The target is a globin domain-containing protein from Rhabditina: MGALLDRLRGRPRIQPVRIREVWNSCIVSQQEYFHKVLLNVIRRNEGMRDIFMASRSHAQNDEERDFVLGQLANRITGWFGCLIMEDVISNISEFRHSCYTMGQQHAAYSKEPFKIVYWDEFMVAMIEELEEIGGVSKEDLKAWQTFLHIICEHILSGYQEARATMRTV

The starting design is an 80-residue minibinder: PRVVYTAEEAEEILESQLRRFRFRYADDDSEEAREIKDAFEALMSNPDAAVDFLASDDATDADGSFNFTRLLAALERLRR

Here is the predicted structure of the unmutated complex.
Amino acid sequence: MGALLDRLRGRPRIQPVRIREVWNSCIVSQQEYFHKVLLNVIRRNEGMRDIFMASRSHAQNDEERDFVLGQLANRITGWFGCLIMEDVISNISEFRHSCYTMGQQHAAYSKEPFKIVYWDEFMVAMIEELEEIGGVSKEDLKAWQTFLHIICEHILSGYQEARATMRTV
Amino acid sequence: PRVVYTAEEAEEILESQLRRFRFRYADDDSEEAREIKDAFEALMSNPDAAVDFLASDDATDADGSFNFTRLLAALERLRR
Repeated sequence: MGALLDRLRGRPRIQPVRIREVWNSCIVSQQEYFHKVLLNVIRRNEGMRDIFMASRSHAQNDEERDFVLGQLANRITGWFGCLIMEDVISNISEFRHSCYTMGQQHAAYSKEPFKIVYWDEFMVAMIEELEEIGGVSKEDLKAWQTFLHIICEHILSGYQEARATMRTV
Repeated sequence: PRVVYTAEEAEEILESQLRRFRFRYADDDSEEAREIKDAFEALMSNPDAAVDFLASDDATDADGSFNFTRLLAALERLRR
């Protein structure tokens, strides 16, 4: 058994200090961070555009698009901000529950088709934007990659279980 | 309670896990990394095996985390 499998068995660990430093200095200070992430995602993926724009009948011009994305960006910023609070990020049970609940809520959302790989694409776009900002060390980027991986795992667990339960009932 | 996925759901789950593995270990050229990628691809090409693996108690730990050691064991069984 090699070093990689030992690391994978040891569970990825959240590094709260590195997460909060990047959050405060690079993400919150940029104000438009999540808006830029959303713009990049919807340019690359029509399915995600349809979900984030909340229907085929919305956003017929750039001003309506920017308003809708701005509202979504604010909600995402708020949600991550709550996760990164010391009493949540340092409490693995509370952290996991918040992510799992987010996934469950998305499974109940039935208006547009959703694919679980959309969360993966969103997280890649987040890291790409952090790299674009610059000044984030390799260690801090790695810490954020691990953080987003853990978030995605628990979101998907909640989503998948809720969706499958709804299918069988 | 264990969930039984459709073949399409199983492939999507494994694709997501493979994407996240590649994302986190892009610079890892080890034989172990290659074996893990091969296991994902083999199971994604065999929907019945993918569904069986994900329906089993082996695919995730008690906290819901994906089990890479059991993924490799599933590939070994598939090759028999």

The site is mostly helical. The binder's first helix lies along a target surface that mixes nonpolar residues (I116, V117, V124, I127) with charged ones (D120, E153, R167), while its later helices and a loop meet the target's N-terminal region, around L5, L8 and R11. All structures and changes in binding described here are computed, and none has been checked by experiment. Each round applies one or more swaps to the reference, the best design so far.

The first round makes E9Y and E12A in helix 1, and predicted affinity decreases sharply. Binder E9 forms a salt bridge with target R167, and binder E12 rests against target I116. The variant cannot be placed reliably, so its contacts are unknown. Losing two acids near a basic patch is a plausible cause, and the starting design remains the reference.

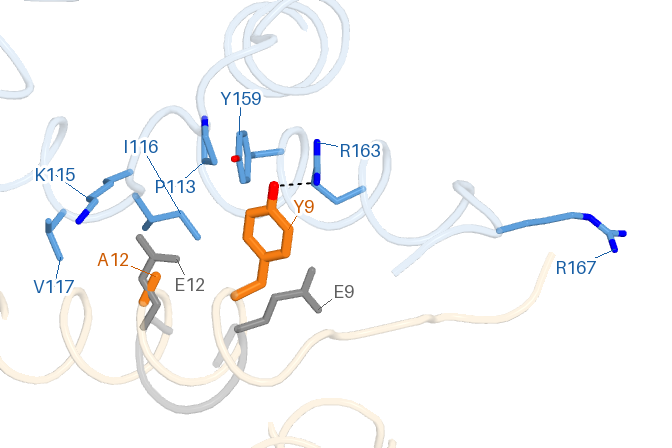
E9Y and E12A near target I116, R163 and R167, with old side chains in gray, new ones in orange and target residues in blue. These views use one predicted model apiece and draw its polar contacts as dashes; the text counts only contacts that most of the models share.

Next, E9Q, E12Q and F21E, all in helix 1, bring a large predicted loss and are discarded. Again the model finds no convincing binding arrangement. Glutamine keeps the length of glutamate without its charge, while F21E puts a charge where a ring lay against target L4 and L8. Either change could be responsible.

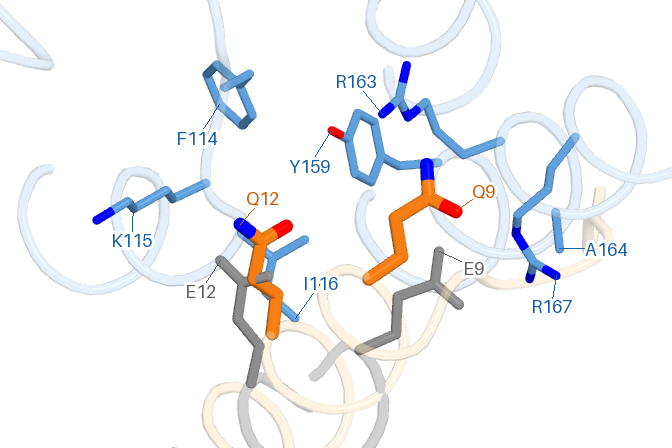
E9Q and E12Q, laid onto the earlier design's pose, near target I116, R163 and R167.

With S65E, in the loop before helix 4, the modelled interface improves greatly. The serine only grazes target E153, whereas the glutamate reaches toward target P12, I150, E153 and H154. Binder R19 also moves its salt bridge from target E121 to D120. Longer reach may help, but such faint contacts do not explain so large an effect. This variant becomes the reference.

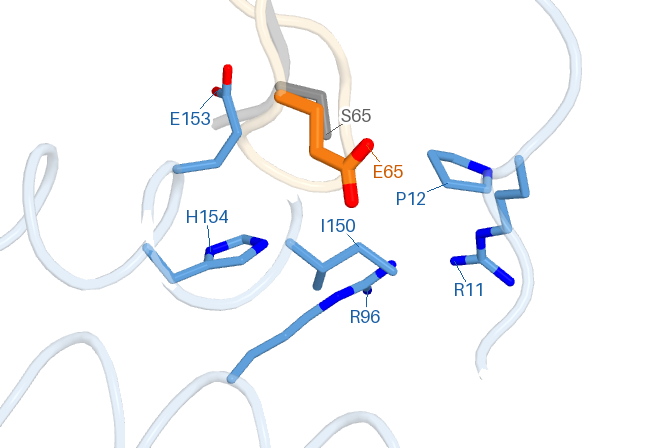
S65E beside target P12, I150, E153 and H154.

I13V and R24M, both in helix 1, together give a predicted gain and are carried forward. Position 13 trades target Q160 for the nonpolar L156, and binder V4 and E9 gain hydrogen bonds to Q160. Methionine at 24 gives up the arginine's hydrogen bond to target H149 but stays against that ring and adds target M123. Better nonpolar packing is a reasonable inference, though neither swap is isolated.

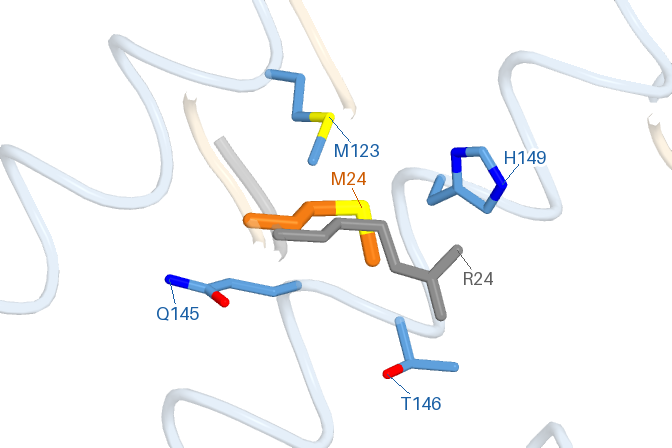
R24M among target M123, Q145 and H149.

Predicted binding is stronger again with Q17K in helix 1, A62D in the loop and T69I in helix 4, and all three join the reference. Lysine turns a hydrogen bond with target E153 into a salt bridge. Aspartate pairs with target R11, where alanine had no lasting partner. Isoleucine settles against target L5, L8 and R9, a largely greasy surface that threonine hardly reached. Each suits its surroundings, but their shares cannot be separated.

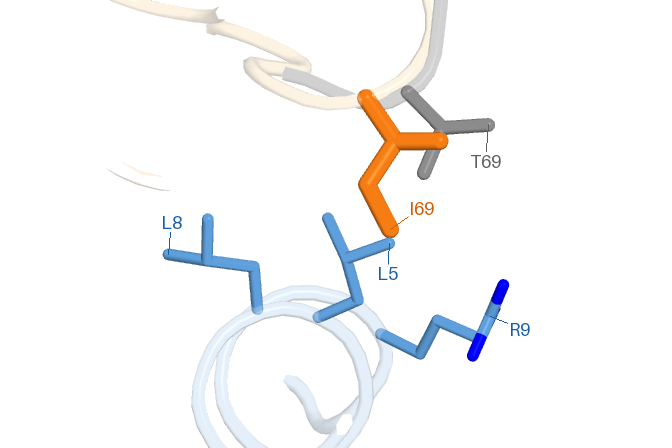
T69I next to target L5, L8 and R9.

E11R, in helix 1, leaves predicted affinity essentially unchanged and is not retained. Neither side chain engages the target, which probably explains why reversing the charge matters so little.

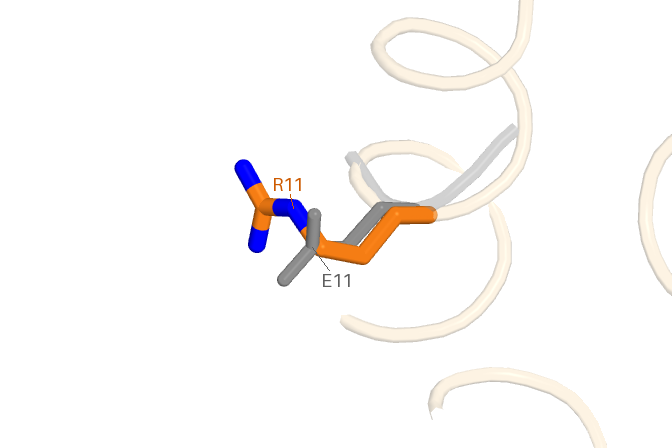
E11R, with no target residue close enough to be drawn.

Combining V3R and V4Q in the N-terminal loop with M24Y in helix 1 is expected to reduce affinity greatly. Position 3 loses its contact with target Q160, while the backbone at 4 keeps its hydrogen bonds to target Q160 and R167. Tyrosine at 24 gains hydrogen bonds to the target backbone, but binder positions 20, 23 and 24 all lose target M123. The rigid ring may disturb this cluster, although the loop swaps could also contribute. The reference stands.

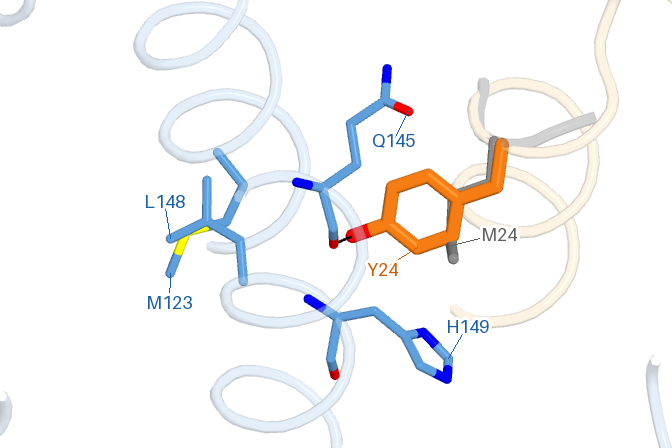
M24Y among target M123, Q145 and H149.

The loop swap D61N makes no appreciable difference to predicted binding and is set aside. Aspartate and asparagine both merely brush target R11, so this charge appears dispensable.

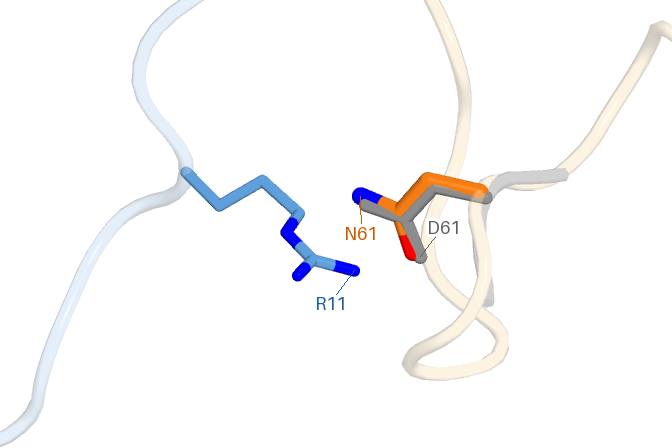
D61N near target R11.

When R20M in helix 1 is paired with D61H in the loop, the modelled interface deteriorates, and neither is kept. Binder R20 forms salt bridges with target D120 and E153 and a hydrogen bond with target H149. Methionine lies against target H149 and C152 but can supply none of those polar bonds. That is the likelier cost, since histidine at 61 gains contact with target R11, though the swaps are not separated.

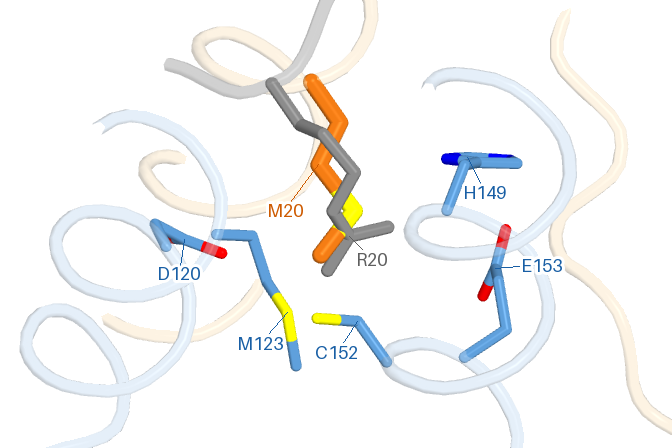
R20M among target D120, H149, C152 and E153.

E12L and F23W in helix 1, with D28G in the following loop, produce a predicted loss and are dropped. Leucine still touches target I116 but forfeits the salt bridge that binder E12 now makes with target R163, and glycine removes another with target R7. Tryptophan keeps the phenylalanine's partners, target M123, V124, I127 and Q145. The missing charge pairs may therefore matter more than the larger ring.

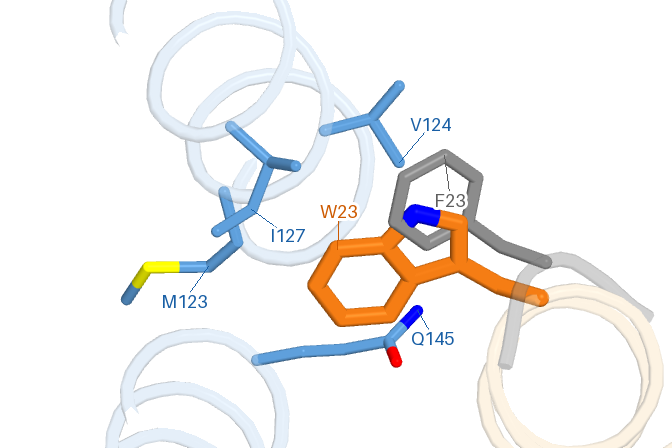
F23W against target M123, V124, I127 and Q145.

Predicted affinity holds level with P1R, at the binder's N-terminus. Neither proline nor arginine makes a lasting contact with the target, and the reference keeps its proline.

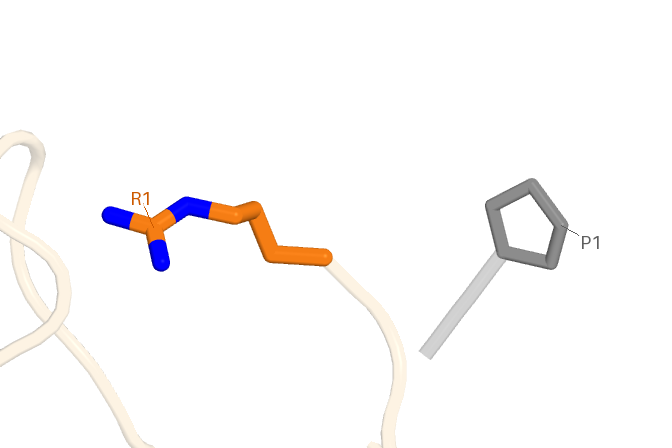
P1R, with the old binder laid onto the new pose and no target residue near enough to draw.

With E9S and E12R in helix 1 and E31V in helix 2, predicted binding is much weaker, so the reference is unchanged. Serine loses the glutamate's hydrogen bond to target Q160 and its salt bridges to target R163 and R167. Arginine at 12 replaces an attraction to R163 with a like charge and only skims target I116. Position 31 is out of contact before and after. Every variant that removes both E9 and E12 has fared far worse in the predictions, which suggests that this acidic pair anchors the helix.

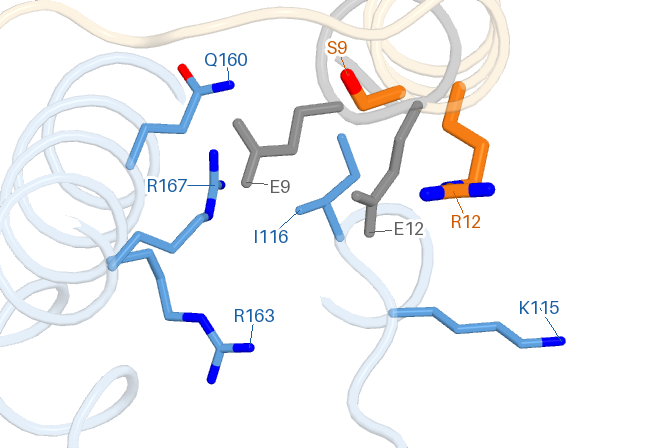
E9S and E12R near target I116, Q160, R163 and R167.

E32D, in helix 2, is neutral for the modelled interface and is not adopted. The glutamate hydrogen bonds to the backbone of target G2 and touches target L5, while the shorter aspartate loses that bond and rests on target L4 and L5. A new salt bridge between binder D61 and target R11 may compensate.

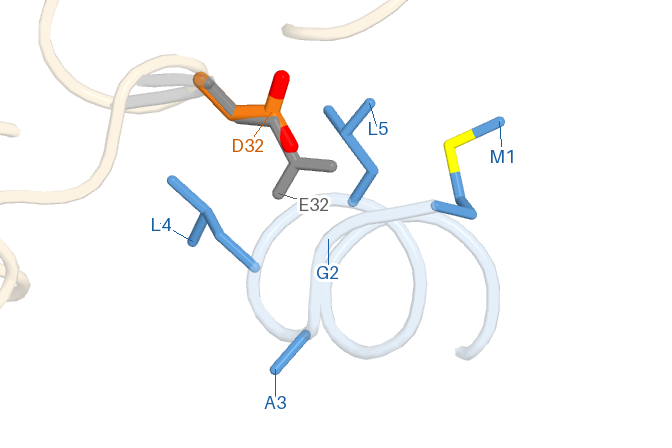
E32D beside target G2, L4 and L5.

The same shortening in the loop, E65D, causes a large decrease in predicted affinity and is rejected. In the current reference, binder E65 lies against target I150 and H154 and hydrogen bonds to the histidine. Aspartate keeps the charge but makes only glancing contact with target E153 and H154, and binder V13 and S16 lose target I116. Since serine also fares much worse than glutamate, reach seems essential here, and charge alone insufficient.

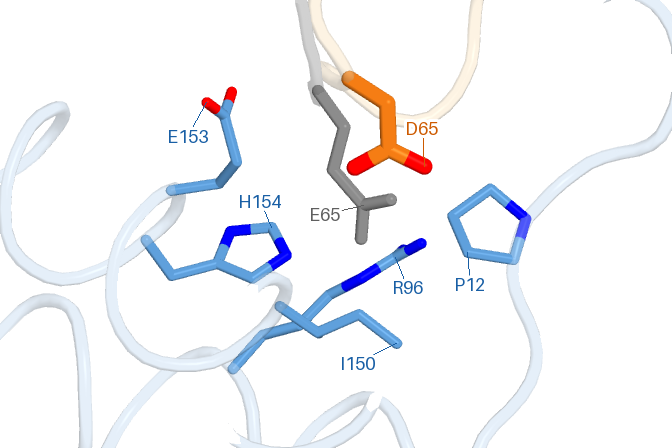
E65D near target I150, E153 and H154.

R20K in helix 1 and D61E in the loop are together expected to reduce affinity substantially, and the reference is retained. Lysine preserves the salt bridges to target D120 and E153 but lacks the hydrogen bond to target H149. Glutamate at 61 loses an already faint contact with target R11, and binder V13 and S16 again leave target I116. Arginine's broad guanidinium group may serve several partners better than lysine or methionine can, although both replacements came with a swap at 61.

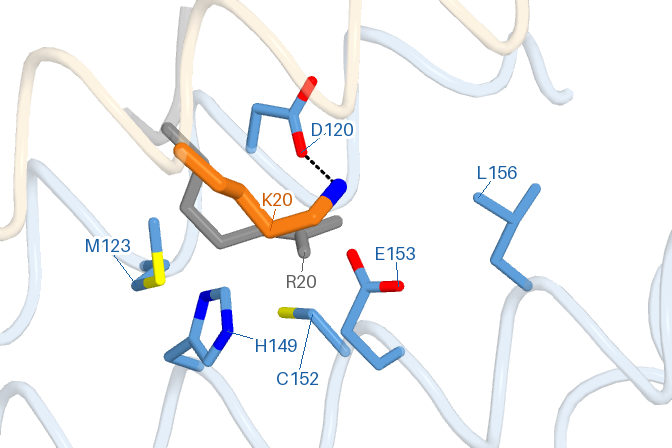
R20K among target D120, H149 and E153.

The best design overall carries I13V, Q17K, R24M, A62D, S65E and T69I. Its modelled interface is confident, and its predicted binding is far stronger than that of the start.

Its sequence is: PRVVYTAEEAEEVLESKLRRFRFMYADDDSEEAREIKDAFEALMSNPDAAVDFLASDDATDDDGEFNFIRLLAALERLRR

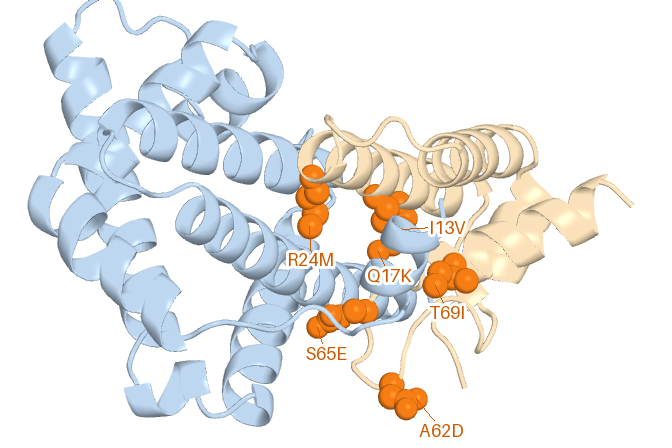
The whole final complex, with the target in pale blue, the binder in pale orange and side chains that differ from the start as orange spheres.

Against this target, the predictions favor a helix whose charges complement the surface beneath it: glutamates at binder positions 9 and 12 for target R163 and R167, arginine at 20 for target D120, E153 and H149, and lysine at 17 for E153. They also favor nonpolar side chains at binder 13 for target I116 and L156, at 23 and 24 around target M123, and at 69 for target L5 and L8. In the binder's loops, aspartates at 28, 62 and 63 meet target arginines, and position 65 needs glutamate's reach to target H154. That last preference is the best supported, because it rests on single swaps, whereas the others come from combined swaps or modelled contacts. Binder positions 1, 11, 32 and 61 tolerate the single swaps tried. The changes to avoid are shortening E65 and, with less certainty, removing the acids at 9 and 12, replacing R20 or placing tyrosine at 24.